# Designing a nanobody against a UPF0235 protein

A glutamine flanked by two leucines marks the strand at the centre of this binding site. It belongs to the target, UPF0235 protein A3E88_03555 from Legionellales bacterium RIFCSPHIGHO2_12_FULL_35_11. The binder is a nanobody. All structures and binding outcomes here are computed predictions, not measurements.

Target sequence: MKSDLQLKIYLQPGAKKSEIVGKHGECVKIKVQSQPVDGKANEALINFLSEKFSIAKSSISITAGLKSRFKTICIKNCDEQCGIQIQKILNGEL

Starting nanobody: QVQLQESGGGLVQAGGSLRLSCAASGSISRSDAMGWYRQAPGKEREFVATITYGGSTDYADSVKGRFTISRDNAKNTVYLQMNSLKPEDTAVYYCAVAKSLGGPVLYRVAYWGQGTQVTVSS

The predicted pose of the binder on its target:
Amino acid sequence: MKSDLQLKIYLQPGAKKSEIVGKHGECVKIKVQSQPVDGKANEALINFLSEKFSIAKSSISITAGLKSRFKTICIKNCDEQCGIQIQKILNGEL
Amino acid sequence: QVQLQESGGGLVQAGGSLRLSCAASGSISRSDAMGWYRQAPGKEREFVATITYGGSTDYADSVKGRFTISRDNAKNTVYLQMNSLKPEDTAVYYCAVAKSLGGPVLYRVAYWGQGTQVTVSS
């Protein structure tokens, strides 16, 4: 069965390398290699998540916080296996 | 299993207010979040607001400052106070439950209500 996932992120642009850093309050902190402007950082985040989670860019959207470091991400139509894989990546198991 | 029943929709003039309610039946964990989504004709369903059991809230950028989500944990009921309504807020509003997949960072939106129509006339 496929359903949507929500992921809460604290985004830091301007990094030398994109990476998942760890927990940051009620978010996961992610650094992205991008210019520190909203559109570039948001684009870099979507690209990084697509590559990191092995999912299509079109399934990823920023549903809240377009101009904020605190973002809510929707990952559309993620089946149970997809959800387990994302959970493991966030916990550092892959 | 969780069943969700929305109420409080209707027709209102621009600048007006409505309060939506959603009662859940069945088991909701203290790790789960409740929220609201909306879908306008011909558009994709979009996120509106979410609230955790502990009261932490998040809002879509388009509704911040106008909408307030709240929750009565004893009644398993979530509310959406919608102020300063605009014609662009016209949509079917859906209640949702998001099951935690680990801590407060990742959720699966698992249960949906039937929806309640909100129509904002100019």

Numbering is sequential along each chain, without an antibody scheme. The nanobody's CDR3 loop pairs with that strand through backbone hydrogen bonds to target Asp4, Gln6 and Lys8, while CDR2 and the framework touch neighbouring surfaces. Each change is made to the best design so far and judged against it.

## p.Leu106Asp

Does the p.Leu106Asp design still hold onto the target as well as before? No, it is predicted to hold on far less well. CDR3's Leu106 rests against target Leu5, Leu7, Ile86, Gln87 and Leu90, between strand and helix. With aspartate, no reliable bound arrangement emerges, so its contacts are unknown. Burying a charge in this greasy pocket is probably costly. Leucine stays.

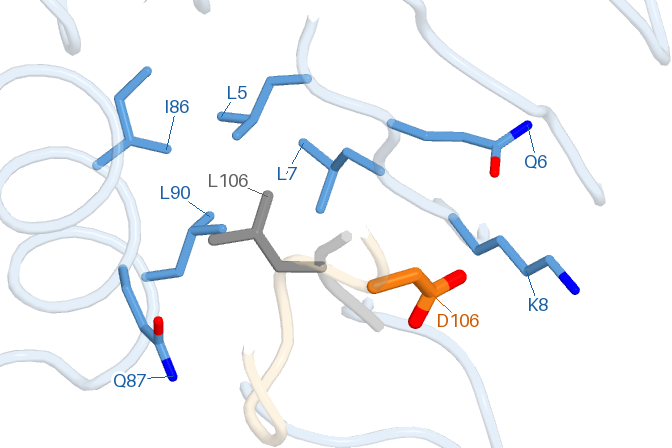
p.Leu106Asp near target Leu5, Leu7, Ile86 and Leu90, with the old side chain gray, the new one orange and target residues blue. Dashes in these pictures mark polar contacts in a single prediction; the text goes by what most predictions agree on, which may be fewer bonds.

## p.Val105Met

Does p.Val105Met favour or disfavour binding? It is predicted to favour it. Both residues make a backbone hydrogen bond to target Lys8 and touch Cys27, but methionine also reaches target Lys23. Its longer, flexible side chain probably covers more surface. This becomes the best design so far.

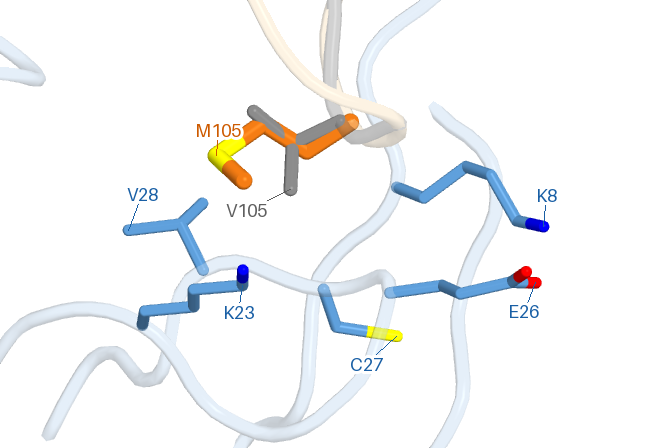
p.Val105Met beside target Lys8, Lys23 and Cys27.

## p.Tyr59Lys

What is the expected effect of p.Tyr59Lys on binding? Essentially none. In CDR2, tyrosine and lysine alike only graze target Ala64, so the added charge apparently has little to act on. Tyrosine stays.

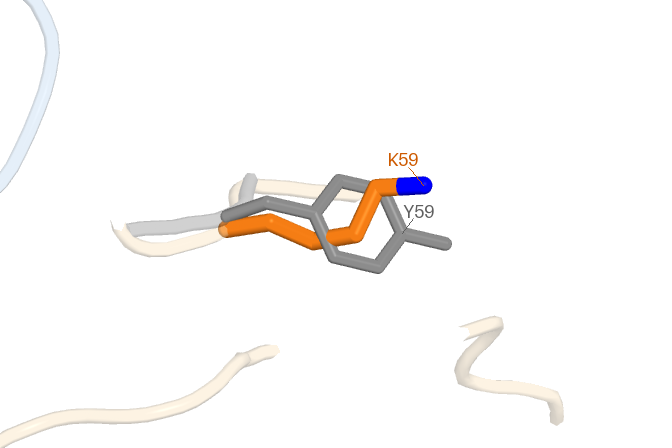
p.Tyr59Lys, with no target residue near enough to draw.

## p.Tyr107Asn

Is the target held as well with p.Tyr107Asn? No, the predicted hold is weaker. This CDR3 position keeps its backbone hydrogen bond to target Gln6, although binder Ser56 loses its bond to target Glu26. The local contacts do not explain the decline; perhaps the aromatic ring helps support the loop. The change is dropped.

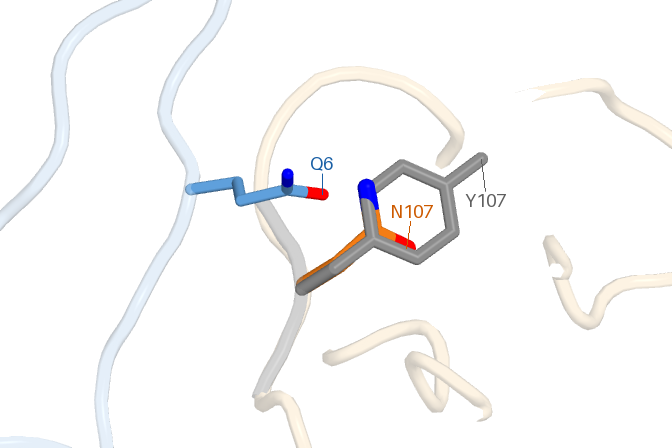
p.Tyr107Asn beside target Gln6.

## p.Gly102Asp

Does p.Gly102Asp help or hinder binding? In the model, it does neither. CDR3's glycine hardly reaches target Gln87, whereas aspartate lies against it and hydrogen-bonds to target Asn91. Meanwhile, binder Met105 gains target Val28 and binder Leu106 loses target Leu90. These shifts may cancel out, and glycine stays.

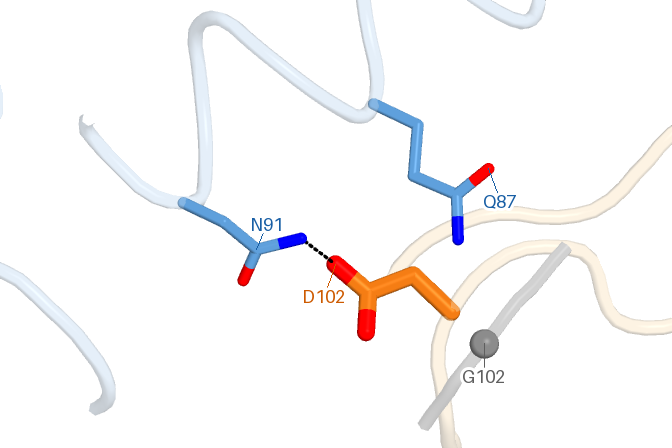
p.Gly102Asp beside target Gln87 and Asn91.

## p.Arg108Glu

What should p.Arg108Glu do to binding? It is expected to diminish it. Both CDR3 side chains hydrogen-bond to target Ser3 and touch Ser3 and Leu5, but glutamate loses arginine's bonds to the backbone of target Cys78 and Asp79. It cannot donate to backbone carbonyls, and nearby target Asp79 and Glu80 may repel it. The change is not kept.

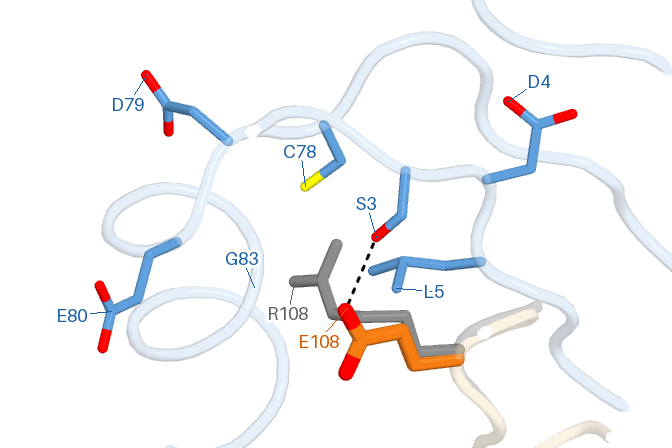
p.Arg108Glu near target Ser3, Leu5, Cys78, Asp79 and Glu80.

## p.Tyr59Phe

Does the p.Tyr59Phe design hold on as well as before? Yes, about as well, according to the prediction. Phenylalanine brushes target Ala64 as lightly as tyrosine does, suggesting that the hydroxyl contributes little. Tyrosine remains.

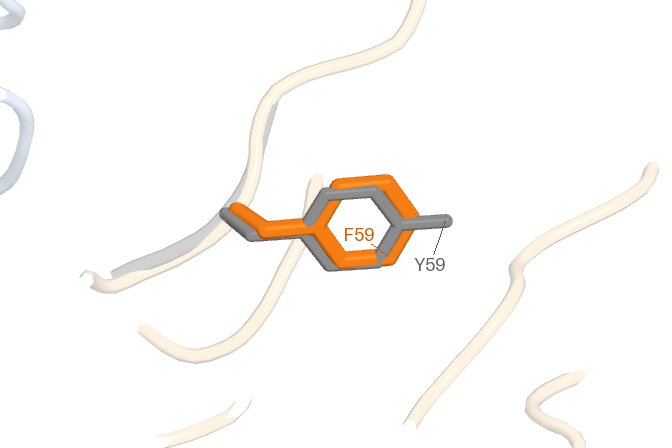
p.Tyr59Phe, with no target residue close enough to show.

## p.Tyr107Phe

Does p.Tyr107Phe work for or against binding? Neither, in the model. The backbone bond to target Gln6 persists, and binder Met105 picks up target Val28. Since phenylalanine is tolerated and asparagine fares worse, the ring seems to matter more than the hydroxyl. Tyrosine is retained.

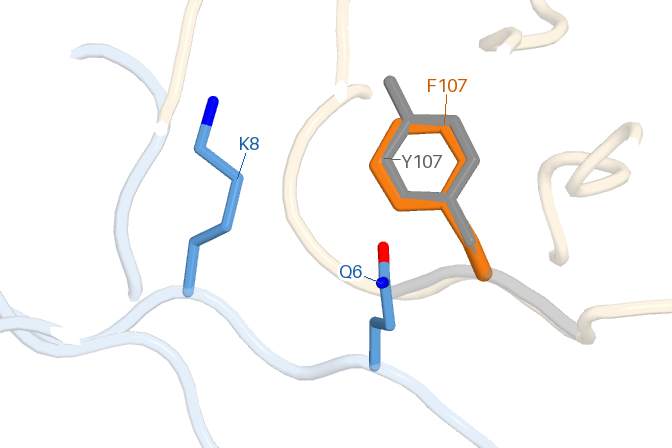
p.Tyr107Phe beside target Gln6 and Lys8.

## p.Leu101Gly

How is p.Leu101Gly expected to affect binding? It should weaken it. This CDR3 position keeps its backbone bond to target Gln87, but binder Leu106 loses target Ile86 and binder Glu44 loses its salt bridge to target Lys76. New contacts from binder Asp61 and Trp112 apparently do not compensate. Glycine may leave the loop too flexible, and leucine stays.

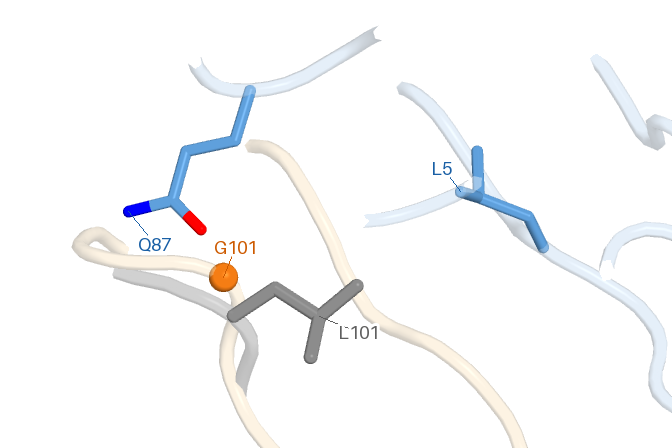
p.Leu101Gly near target Leu5 and Gln87.

## p.Arg108Phe

Does the nanobody hold on as well with p.Arg108Phe? Yes, and it is predicted to hold even better. Arginine's hydrogen bonds disappear, but phenylalanine lies against target Ser3, Leu5, Asp79 and Glu80. A flat ring can cover the nonpolar parts of even acidic residues, which may explain the gain.

Other contacts shift too. Binder Asp61 gains a backbone bond to target Thr63, binder Tyr37 trades its bond to target Gln6 for contact with Asp4, and binder Leu101 loses its bond to target Gln87. The best design so far now carries p.Val105Met + p.Arg108Phe.

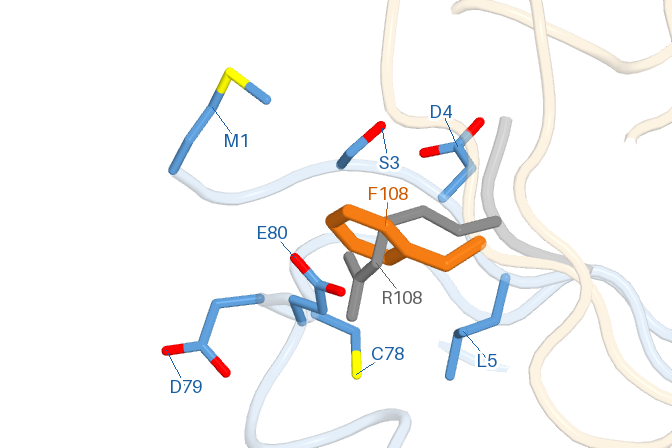
p.Arg108Phe among target Ser3, Leu5, Asp79 and Glu80.

## p.Leu101Lys

Does p.Leu101Lys favour or disfavour binding? It strongly disfavours predicted binding. Leucine now sits against Gly83 on the target helix, whereas lysine lies against Gln87. Binder Lys99 loses a salt bridge to target Glu80, and binder Trp112 a hydrogen bond to target Ser3. A nonpolar side chain may seat the loop better against the helix. Leucine is kept.

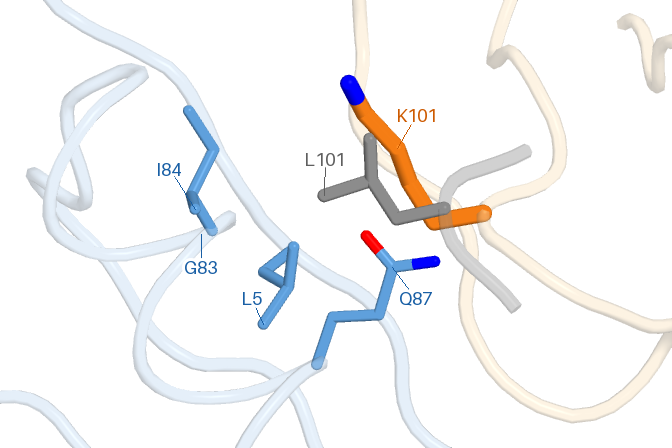
p.Leu101Lys near target Gly83, Ile84 and Gln87.

## p.Leu101Ser

What effect is expected from p.Leu101Ser? A large loss of binding. Serine hydrogen-bonds to target Gln87 but gives up Gly83, and the bonds from binder Lys99 and Trp112 again vanish. With glycine, lysine and serine all faring worse, leucine's nonpolar bulk appears important, and it stays.

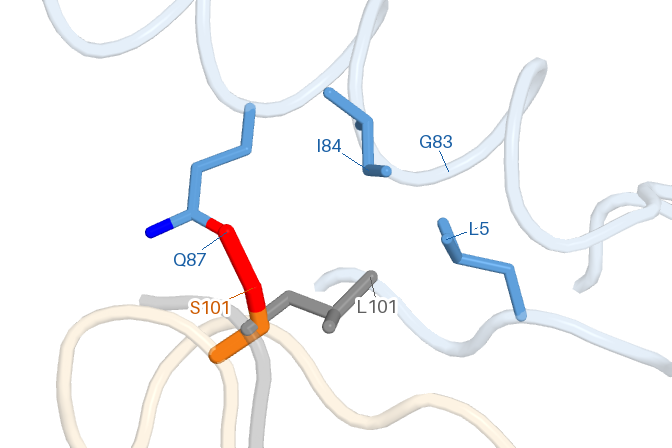
p.Leu101Ser near target Gly83 and Gln87.

## p.Phe108Leu

Does the p.Phe108Leu design keep as good a hold? No, its modelled hold is weaker. Leucine still touches target Leu5, Asp79 and Glu80 but misses Ser3, and binder Trp112 loses target Ser3 and Asp4. Despite some gains along CDR3, nonpolar character alone seems unable to replace the broad ring. Phenylalanine stays.

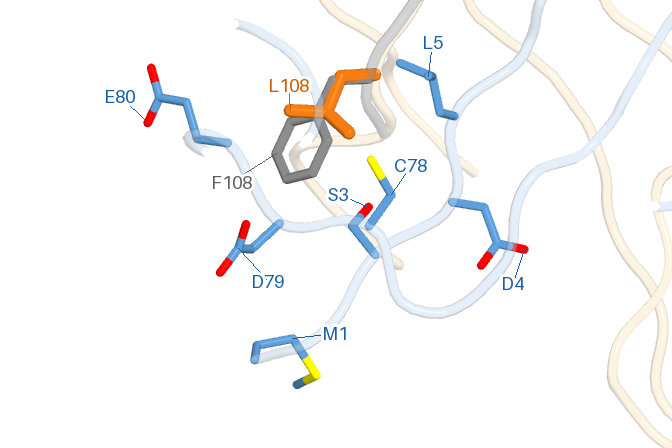
p.Phe108Leu among target Ser3, Leu5, Asp79 and Glu80.

## p.Phe108Tyr

Does p.Phe108Tyr help or hinder binding? It is predicted to hinder it. Tyrosine touches and hydrogen-bonds to target Glu80 but leaves Ser3, Leu5 and Asp79, while binder Lys99 loses its salt bridge to that same glutamate. The framework gains contacts at the target's N terminus. The hydroxyl may pull the ring out of place, and the change is dropped.

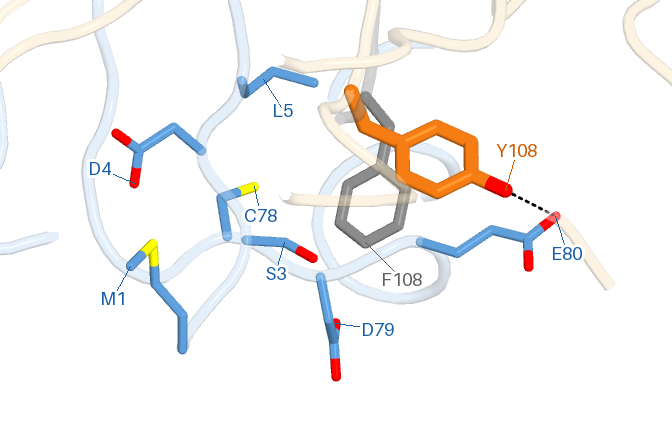
p.Phe108Tyr near target Leu5, Asp79 and Glu80.

## p.Phe108Ser

What should p.Phe108Ser do to binding? It is expected to diminish it sharply. Serine makes a hydrogen bond to target Ser3 but loses all the ring's packing, and several framework contacts revert to their earlier arrangement. It is probably too small to cover this patch. Phenylalanine remains.

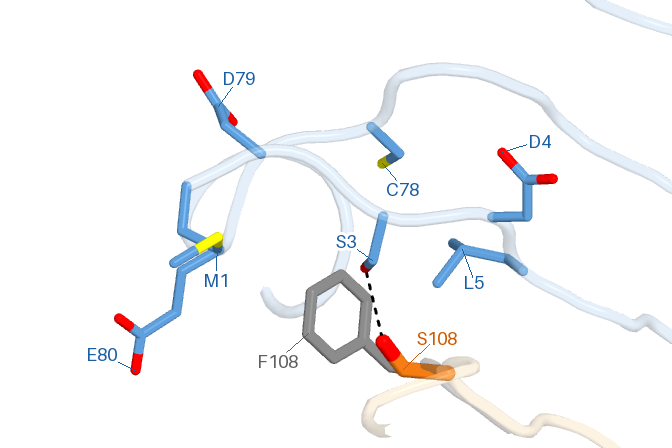
p.Phe108Ser near target Ser3, Leu5 and Glu80.

## p.Leu106Phe

Is the target held as well with p.Leu106Phe? No, far less well in the prediction. Leucine currently touches target Leu7, Ile86 and Gln87, and phenylalanine adds Leu5 and Leu90. Yet binder Lys99 and Trp112 lose their bonds to target Glu80 and Ser3. The larger ring may fit the pocket only by displacing the loop, so touching more residues need not help. Leucine stays.

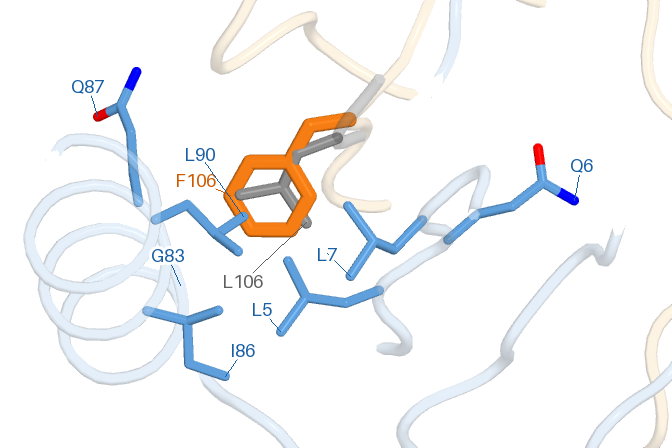
p.Leu106Phe among target Leu5, Leu7, Ile86, Gln87 and Leu90.

## p.Thr50Ile

Does p.Thr50Ile favour or disfavour binding? It is predicted to do neither. CDR2's threonine only skims target Gln6, and isoleucine makes no lasting contact, so little seems to be at stake. Threonine is kept.

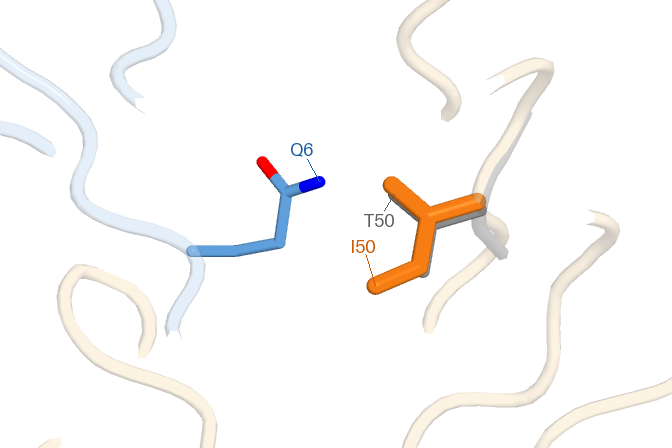
p.Thr50Ile near target Gln6.

## p.Ser56Gln

What is the expected effect of p.Ser56Gln? Binding stays about the same. CDR2's serine by now scarcely reaches target Glu26, while the longer glutamine hydrogen-bonds to it. Such a bond may gain little over bonding with water. Serine stays.

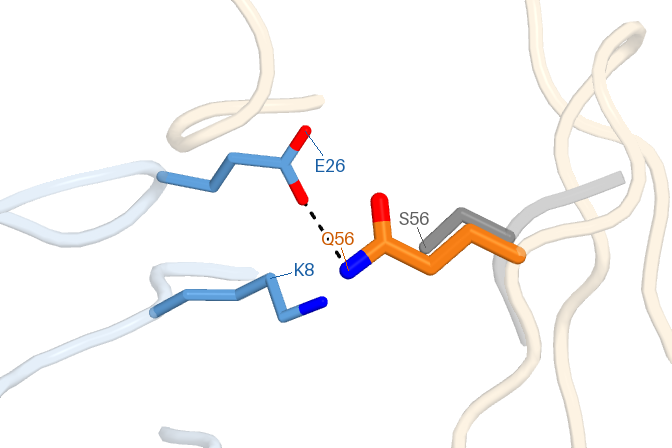
p.Ser56Gln near target Lys8 and Glu26.

## The final design

The best design overall is p.Val105Met + p.Arg108Phe. It is predicted to bind far better than the starting nanobody, and its interface is modelled with confidence.

Final nanobody: QVQLQESGGGLVQAGGSLRLSCAASGSISRSDAMGWYRQAPGKEREFVATITYGGSTDYADSVKGRFTISRDNAKNTVYLQMNSLKPEDTAVYYCAVAKSLGGPMLYFVAYWGQGTQVTVSS

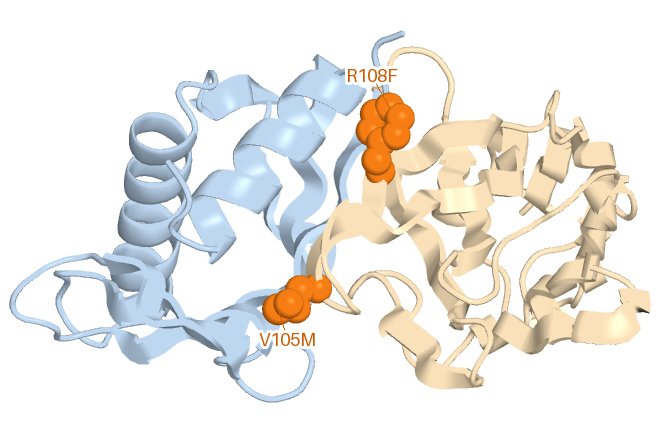
The final complex, with the target pale blue, the binder pale orange and the changed side chains as orange spheres.

## What this target wants

The predictions favour a CDR3 that pairs with the target strand through the backbones of binder residues 105, 107 and 109, with well-fitted nonpolar side chains around it. Methionine at 105 reaches target Lys23, Cys27 and Val28. Leucine suits both 101, against target Gly83, and 106, in the pocket beside target Leu7 and Ile86. Position 107 accepts either tyrosine or phenylalanine, while 108 does best with phenylalanine across target Ser3, Leu5, Asp79 and Glu80.

Around this core, binder Glu44 and Lys99 form salt bridges to target Lys76 and Glu80, and binder Asp58, Asp61 and Trp112 add hydrogen bonds, though none of these residues is varied here. The changes tried at binder positions 50, 56, 59 and 102 make little predicted difference.

The models argue against charge or extra bulk at 106, small or charged residues at 101, asparagine at 107, and glutamate, serine, leucine or tyrosine in place of phenylalanine at 108. They favour side chains that fit their patch while preserving neighbouring contacts over those that merely add a hydrogen bond.